A nanobody against holo-[acyl-carrier-protein] synthase

A histidine on a beta strand distinguishes this site on holo-[acyl-carrier-protein] synthase, offering a binder both its ring and its backbone. All structures and binding outcomes here come from computed predictions of the interface, not from measurements.

Target: MIAGIGIDVAEIDRIKRAVEKTPSFINKVLTKGEQAQLATLKNQRYYEYIAGRFSLKEAYSKALGTGIGRHVSFLDVEIIDNELGQPVVVSHPFDGPAHASVSHTGQLVFTEVILEKGE

Starting nanobody: DVQLVESGGGLVQPGGSLRLSCAASGFIFGITAMGWFRQAPGKEREFIGAIAISVDETFYAVSVKGRFTISRDNSKNTLYLQMNSLRPEDTAVYYCAAFRRIPGSSEAYEYWGQGTLVTVSS

The two are predicted to dock like this:
């Protein structure tokens, strides 16, 4: 049973500018595990990953109905690509399964998070 | 296999309003989002806003937030852009776009209209 759904759309270039302008941006948005995956990426894929994770965490907070920064921070949610390149929510505060989806174009990422009722 | 046709562009004075339409036809199954972009001469195409189809949630670029509104009519497969408080810097060709998920990939199929010219000039 669905407990919540959140969707987000983010501009990759705006995330790129945020990273360039604020040296601490990556440390504030990405967990160490996410940064380890980021370290293997270059150029457009690098910024797509950051934008994707930023947007997924925004979508997560919408699914909870709280918004990011009140009861959920960026670092409270960890989303790691599995061997098939699929985003898996590996750590998060909601008591129940979370499902993540990311797709992108050259300019945008589209993200969705679905929370299921826990047991 | 999705066709998008924009209309409603034209000449308008600063401070004026204009409503653009985008009619979608063809195989629209699986479209996850639709949106508007614009391109001024000599510049890269700029994101304006989008709507997530499954939840009817809208998203806007900072440059147009509060002035532009996206809506759609599901019965007619038509996307709208209401533009208010128009400024000369809003002069551009406006494009409608639709996005479909590619199974097994993080990329999306992109479908684009041919564009409609909006000129904001006194």
């Amino acid at each position: 049973m669905i407990a919540g759904i959140g969707i987000d759309v983010a501009e990759i270039d705006r995330i790129k500018r945020a990273v360039e302008k604020t040296p601490s941006f990556i440390n504030k948005v990405l967990t160490k595990g996410e940064q380890a995956q980021l370290a293997t990426l270059k150029n457009q894929r690098y910024y797509e990953y950051i934008a994707g994770r930023f947007s997924l965490k925004e979508a997560y907070s919408k699914a909870l109905g709280t918004g990011i920064g009140r009861h959920v921070s960026f670092l409270d949610v960890e989303i790691i690509d599995n061997e098939l390149g699929q985003p898996v929510v590996v750590s998060h505060p909601f008591d129940g399964p979370a499902h993540a989806s990311v797709s992108h174009t050259g300019q945008l990422v589209f993200t969705e998070v679905i929370l299921e009722k826990g047991e | 296999d999705v066709q998008l046709v924009e209309s409603g562009g034209g000449l308008v004075q600063p401070g004026g309003s204009l409503r653009l339409s985008c009619a979608a036809s063809g195989f629209i199954f699986g479209i996850t989002a639709m949106g508007w972009f614009r391109q001024a001469p000599g510049k890269e195409r700029e994101f304006i806003g989008a709507i997530a189809i499954s939840v009817d949630e809208t998203f806007y670029a900072v440059s147009v937030k509060g002035r532009f509104t996206i809506s759609r009519d599901n019965s007619k497969n038509t996307l709208y852009l209401q533009m208010n408080s128009l400024r000369p810097e809003d002069t551009a060709v406006y494009y409608c776009a639709a996005f479909r998920r590619i199974p097994g990939s993080s990329e999306a199929y992109e479908y684009w209209g041919q564009g409609t010219l909006v000129t904001v000039s006194s």

Numbering is sequential along each chain and follows no antibody scheme. The binder's CDR3 meets that histidine, target H104, while CDR2 lies against target I7 to V9 and K62.

1. The first mutant changes binder A to M at position 52 and F to L at position 59, and predicted affinity decreases. Both original residues touch target I7, and F59 also covers target D8 and V9. The mutant cannot be placed reliably, so crowding by methionine and poorer coverage by leucine are only possibilities.

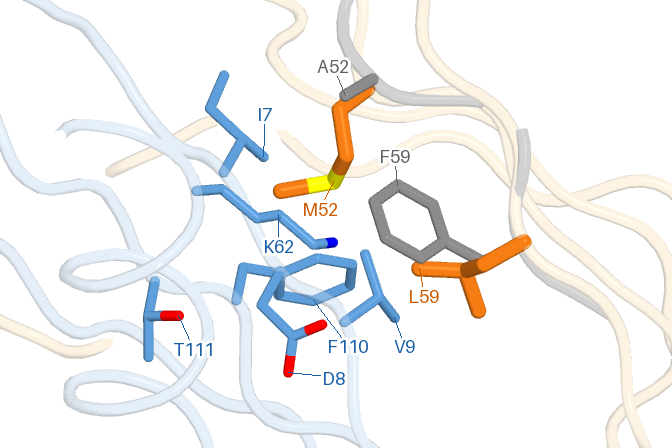
Binder A to M at 52 and F to L at 59 are overlaid on the earlier pose near target I7, D8 and V9, with old side chains gray, new ones orange and target residues blue. Only one of the repeated predictions is pictured each time, with dashes for its possible hydrogen bonds; the description keeps to bonds found in a majority of the models.

2. With E to S at position 57 and S to G at position 106, predicted affinity falls sharply. Binder E57 forms a salt bridge with target K62, and binder S106 hydrogen-bonds to target H104 through backbone and side chain. The new geometry is uncertain, but losing either the charge or the hydroxyl could be costly.

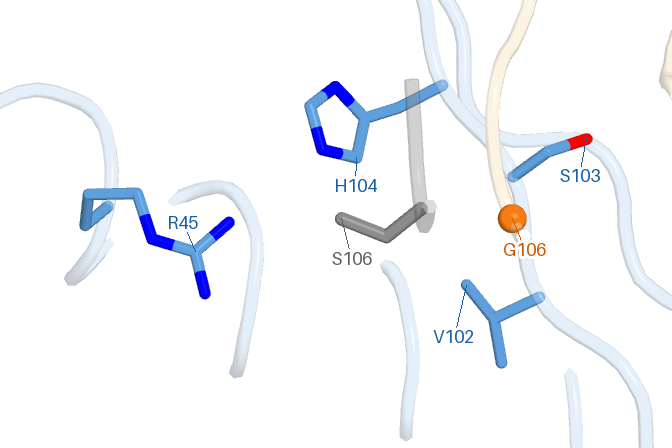
Binder S to G at 106 is laid onto the earlier pose beside target V102, S103 and H104.

3. Substituting E to N at both positions 107 and 110 has a strongly negative predicted effect. These CDR3 glutamates rest against target H104 and T105, respectively. Asparagine is shorter and may not reach, though no dependable model shows this.

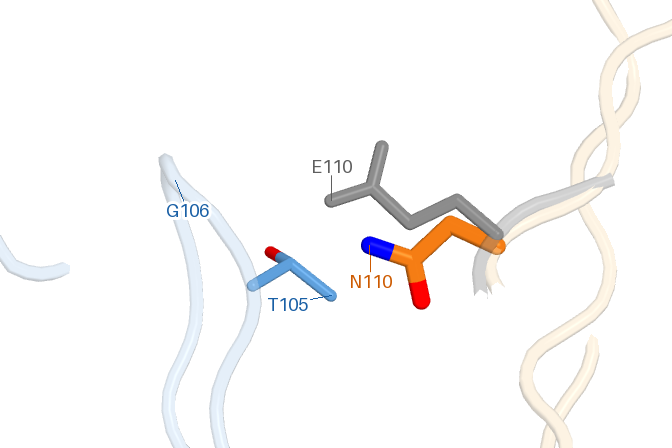
Binder E to N at 110 appears on the earlier pose with target T105 and G106.

4. This mutant combines F to N at position 59 with S to L at position 106, and predicted affinity decreases greatly. Its placement is unresolved. Polar asparagine probably suits target I7 and V9 poorly, and leucine lacks the hydroxyl that bonds to target H104.

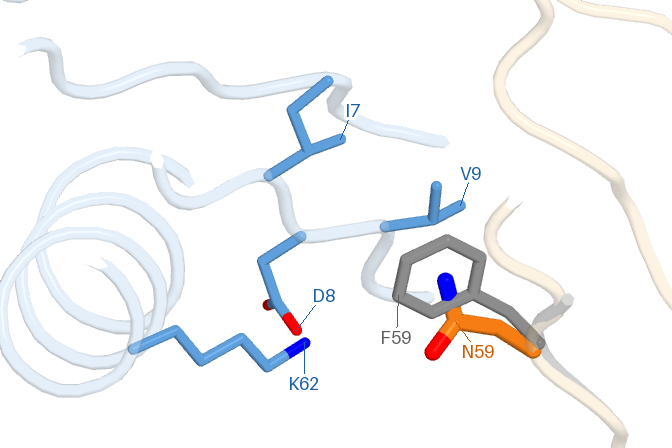
Binder F to N at 59 is superimposed on the earlier pose near target I7, D8 and V9.

5. Changing F to M at position 59 and E to Y at position 110 makes predicted affinity fall steeply. A flexible chain replaces the flat ring over target I7 to V9, and a bulky ring replaces the glutamate beside target T105. Either could disturb the fit, but the resulting contacts are uncertain.

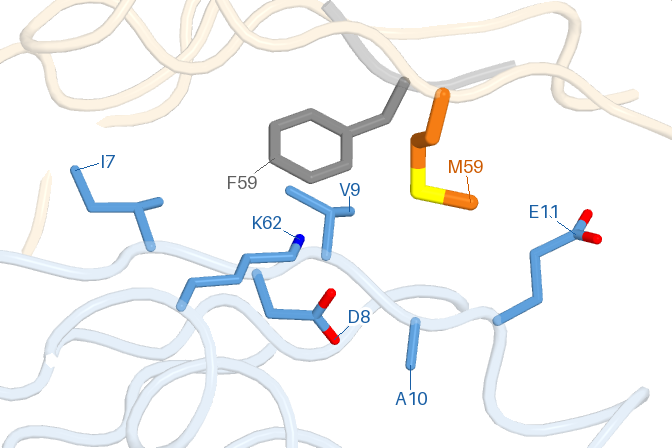
Binder F to M at 59 is shown with target I7 to E11 and K62.

6. For E to Q at position 57 with R to G at position 101, the predicted effect is strongly negative. Glutamine lacks the charge that pairs with target K62, and glycine removes the side chain that hydrogen-bonds to target S101. No trustworthy pose emerges, and either loss may contribute.

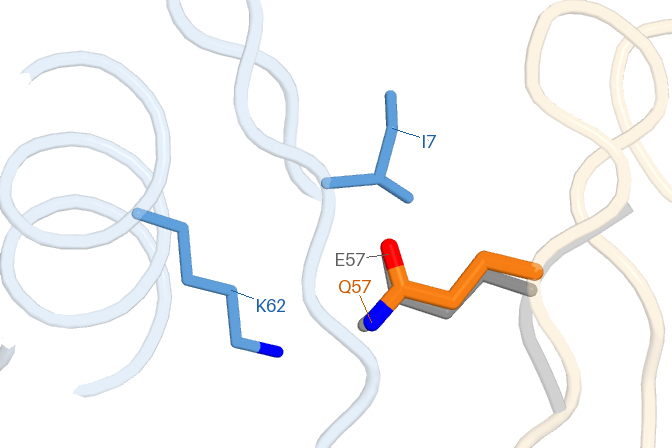
Binder E to Q at 57 is drawn beside target I7 and K62.

7. Next come F to I at position 99 and S to G at position 106, and predicted affinity falls a long way. Binder F99 lies against target T105 and F110, which isoleucine may cover less well. Glycine might also loosen the loop at target H104, although the modelled complex is too uncertain to tell.

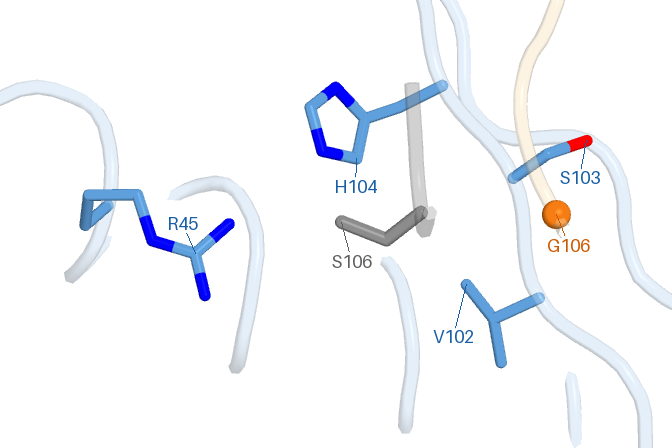
Binder S to G at 106 is set on the earlier pose near target R45 and V102 to H104.

8. Pairing E to D at position 57 with F to D at position 99 greatly decreases predicted affinity. Without a reliable structure, the reasons are inferred: the shorter acid may miss target K62, and binder D99 would put a charge against hydrophobic target F110. The starting nanobody remains the best design so far.

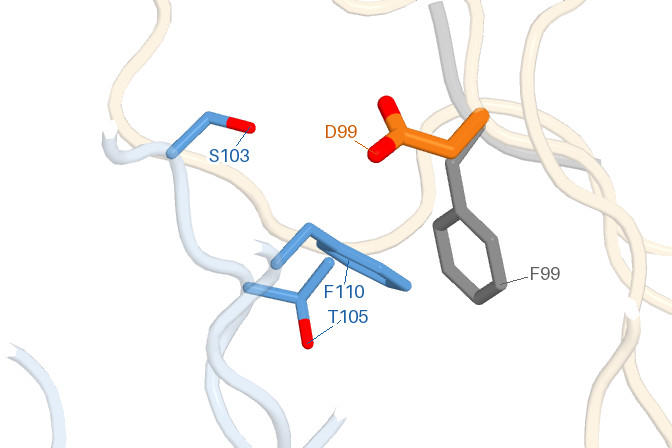
Binder F to D at 99 is overlaid on the earlier pose with target S103, T105 and F110.

9. With R to N at position 101 and E to R at position 107, predicted affinity increases. Binder position 101 shifts its hydrogen bond from target S101 to S103. Binder R107 still touches target H104 and adds a salt bridge with target E48. Elsewhere, binder E110 gains a hydrogen bond to the backbone of target G106, while binder A52 leaves target I7. The rearranged polar contacts may fit better, but neither substitution can be credited alone. Both are carried forward.

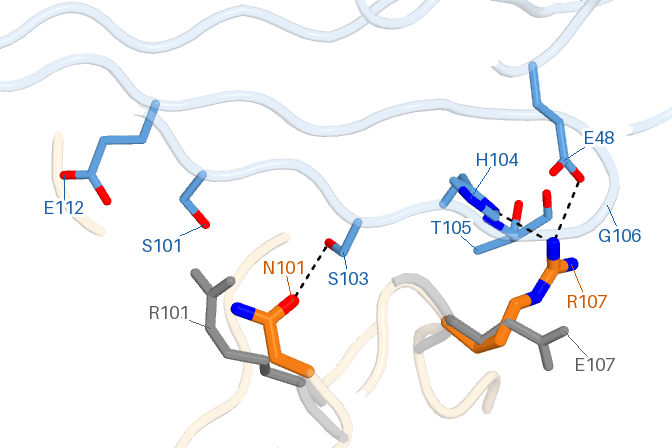
Binder R to N at 101 and E to R at 107 appear with target E48, S101, S103 and H104.

10. On this new background, F to Y at position 59 and E to D at position 110 have a strongly negative predicted effect. Tyrosine would add a hydroxyl near target D8 and V9, and aspartate may be too short for target T105 and G106. Both substitutions are conservative, yet the binding mode becomes unclear.

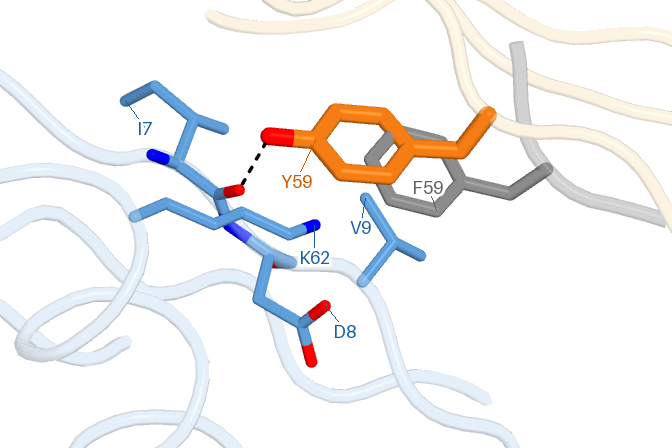
Binder F to Y at 59 is shown near target I7, D8, V9 and K62.

11. A mutant carrying F to M at position 59 and S to Y at position 106 sees predicted affinity fall sharply. It gives up the ring against target D8 and V9, and tyrosine may be too large to mimic serine's bond to target H104. Its own contacts cannot be assigned with confidence.

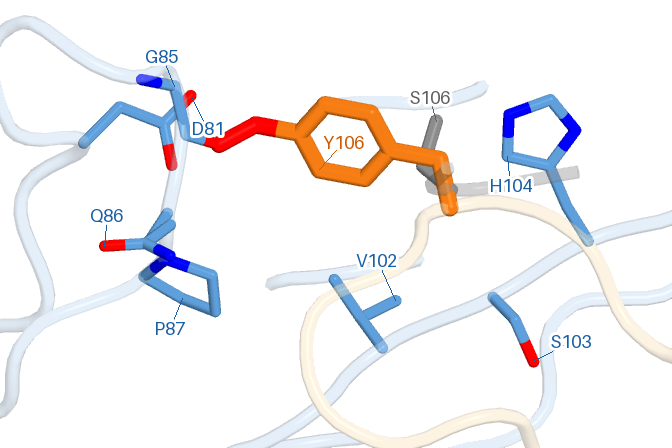
Binder S to Y at 106 is drawn among target G85, Q86, P87 and H104.

12. After E to T at position 57 and R to E at position 107, predicted affinity decreases greatly. The substitutions remove the charges that pair with target K62 and E48, respectively. No convincing pose results, and this mutant cannot separate the two losses.

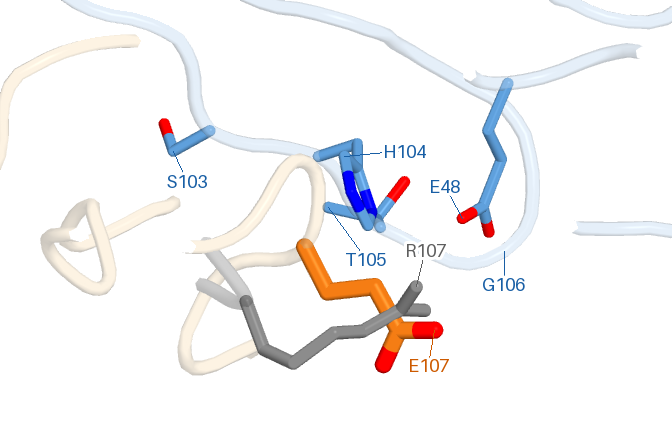
Binder R to E at 107 is placed on the earlier pose beside target E48 and H104.

13. Substituting T to F at position 32 and D to G at position 56 makes predicted affinity rise. Neither original residue has a lasting contact with the target, nor does the new glycine. Binder F32, in CDR1, now lies against target S103 and F110. Binder A52 and F59 regain target I7, while binder F99 loses a contact with target L108. Added aromatic packing is a plausible cause, though glycine may also help CDR2 settle. This becomes the best design so far.

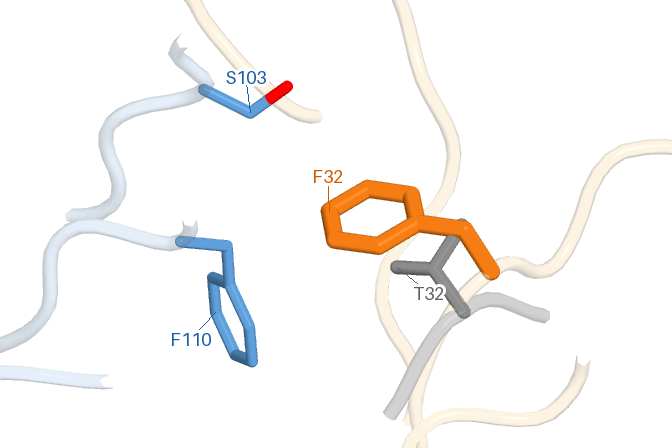
Binder T to F at 32 is shown with target S103 and F110.

14. For F to L at position 59 with S to Q at position 106, the predicted effect is strongly negative. Leucine still touches target I7 to V9. Glutamine keeps the backbone bonds to target H104 and bonds to the backbone of target G85, but serine's side-chain bond to H104 disappears. Binder R45 also loses its backbone bond to target Q107. With so much retained, the contacts do not fully explain a fall this large.

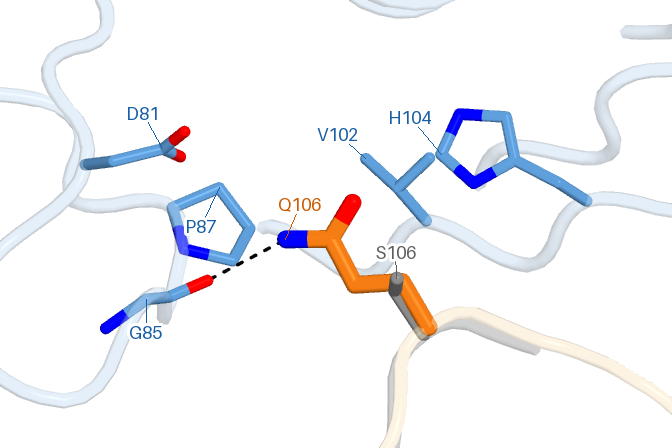
Binder S to Q at 106 appears near target G85, P87, V102 and H104.

15. This mutant takes F to H at position 32 and A to V at position 52, and predicted affinity decreases. Histidine keeps target F110 but loses target S103, valine stays against target I7, and binder F99 regains target L108. A smaller, more polar ring or extra bulk in CDR2 could be responsible.

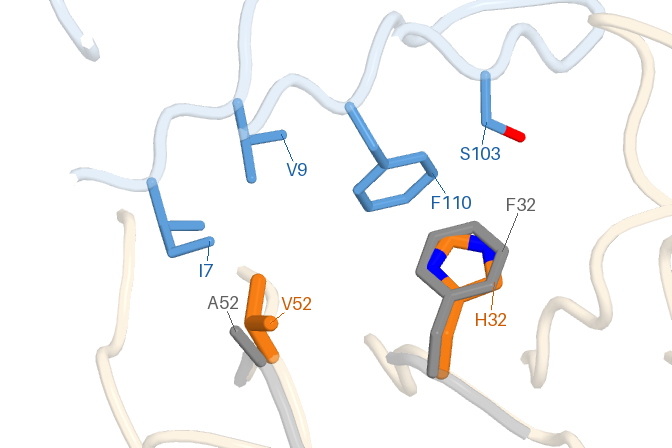
Binder F to H at 32 and A to V at 52 are drawn with target I7, V9, S103 and F110.

16. Combining F to L at position 59 with N to W at position 101 makes predicted affinity fall steeply. Leucine offers less surface to target I7 to V9, and tryptophan may not fit where asparagine bonds to target S103. The complex is too poorly defined to check either idea.

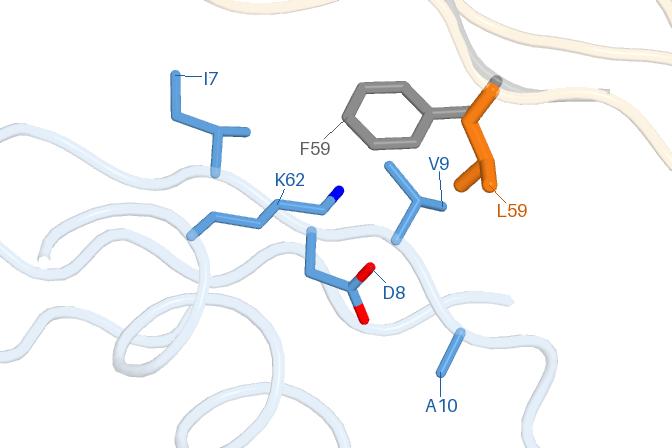
Binder F to L at 59 is laid onto the earlier pose near target I7 to A10 and K62.

17. With F to S at position 29 and R to E at position 107, predicted affinity is essentially unchanged, and neither substitution is kept. Binder position 29 has no persistent target contact in either form. Glutamate still touches target H104, but the salt bridge to target E48 goes, as does a backbone bond from binder S106 to target H104. That bridge therefore seems dispensable here, unless the serine compensates.

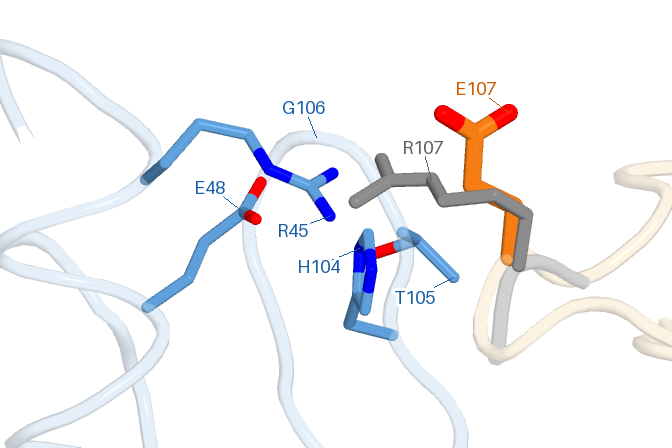
Binder R to E at 107 is shown among target R45, E48, H104 and T105.

Mutant 13 is the best design overall, carrying T to F at position 32, D to G at position 56, R to N at position 101 and E to R at position 107. Its predicted affinity is far above the starting nanobody's, and its interface is modelled with moderate confidence.

Final nanobody: DVQLVESGGGLVQPGGSLRLSCAASGFIFGIFAMGWFRQAPGKEREFIGAIAISVGETFYAVSVKGRFTISRDNSKNTLYLQMNSLRPEDTAVYYCAAFRNIPGSSRAYEYWGQGTLVTVSS

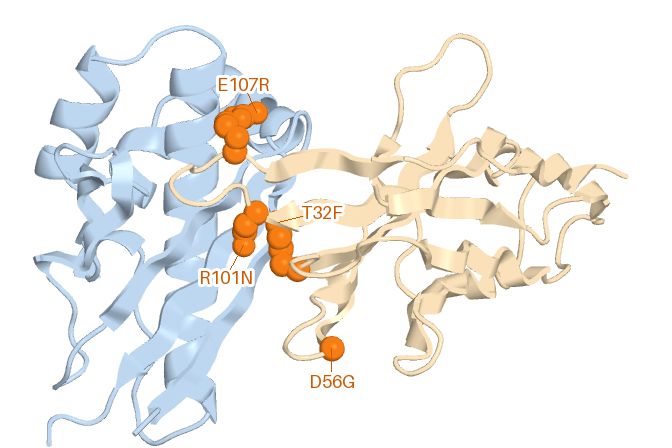
The final complex shows the target in pale blue and the binder in pale orange, with side chains that differ from the start as orange spheres.

The predictions favor a binder that pairs its CDR3 backbone with target H104, through binder S106 and A108, and covers the nearby hydrophobic surface with aromatic rings. Binder F32 and F99 meet target F110, binder F59 covers target I7 to V9, and the unvaried framework residues F37 and F47 meet target L108. The preferred polar partners are binder E57 for target K62, binder N101 for target S103, and binder E110 for target T105 and G106. Binder position 107 appears to accept a long side chain of either charge.

Because every substitution comes paired with another, the cautions are inferences. On the binder, the predictions favor keeping alanine at 52 and serine at 106, and they weigh against replacing the phenylalanines at 32, 59 and 99, putting glycine or tryptophan at 101, or shortening or neutralizing the glutamates at 57 and 110.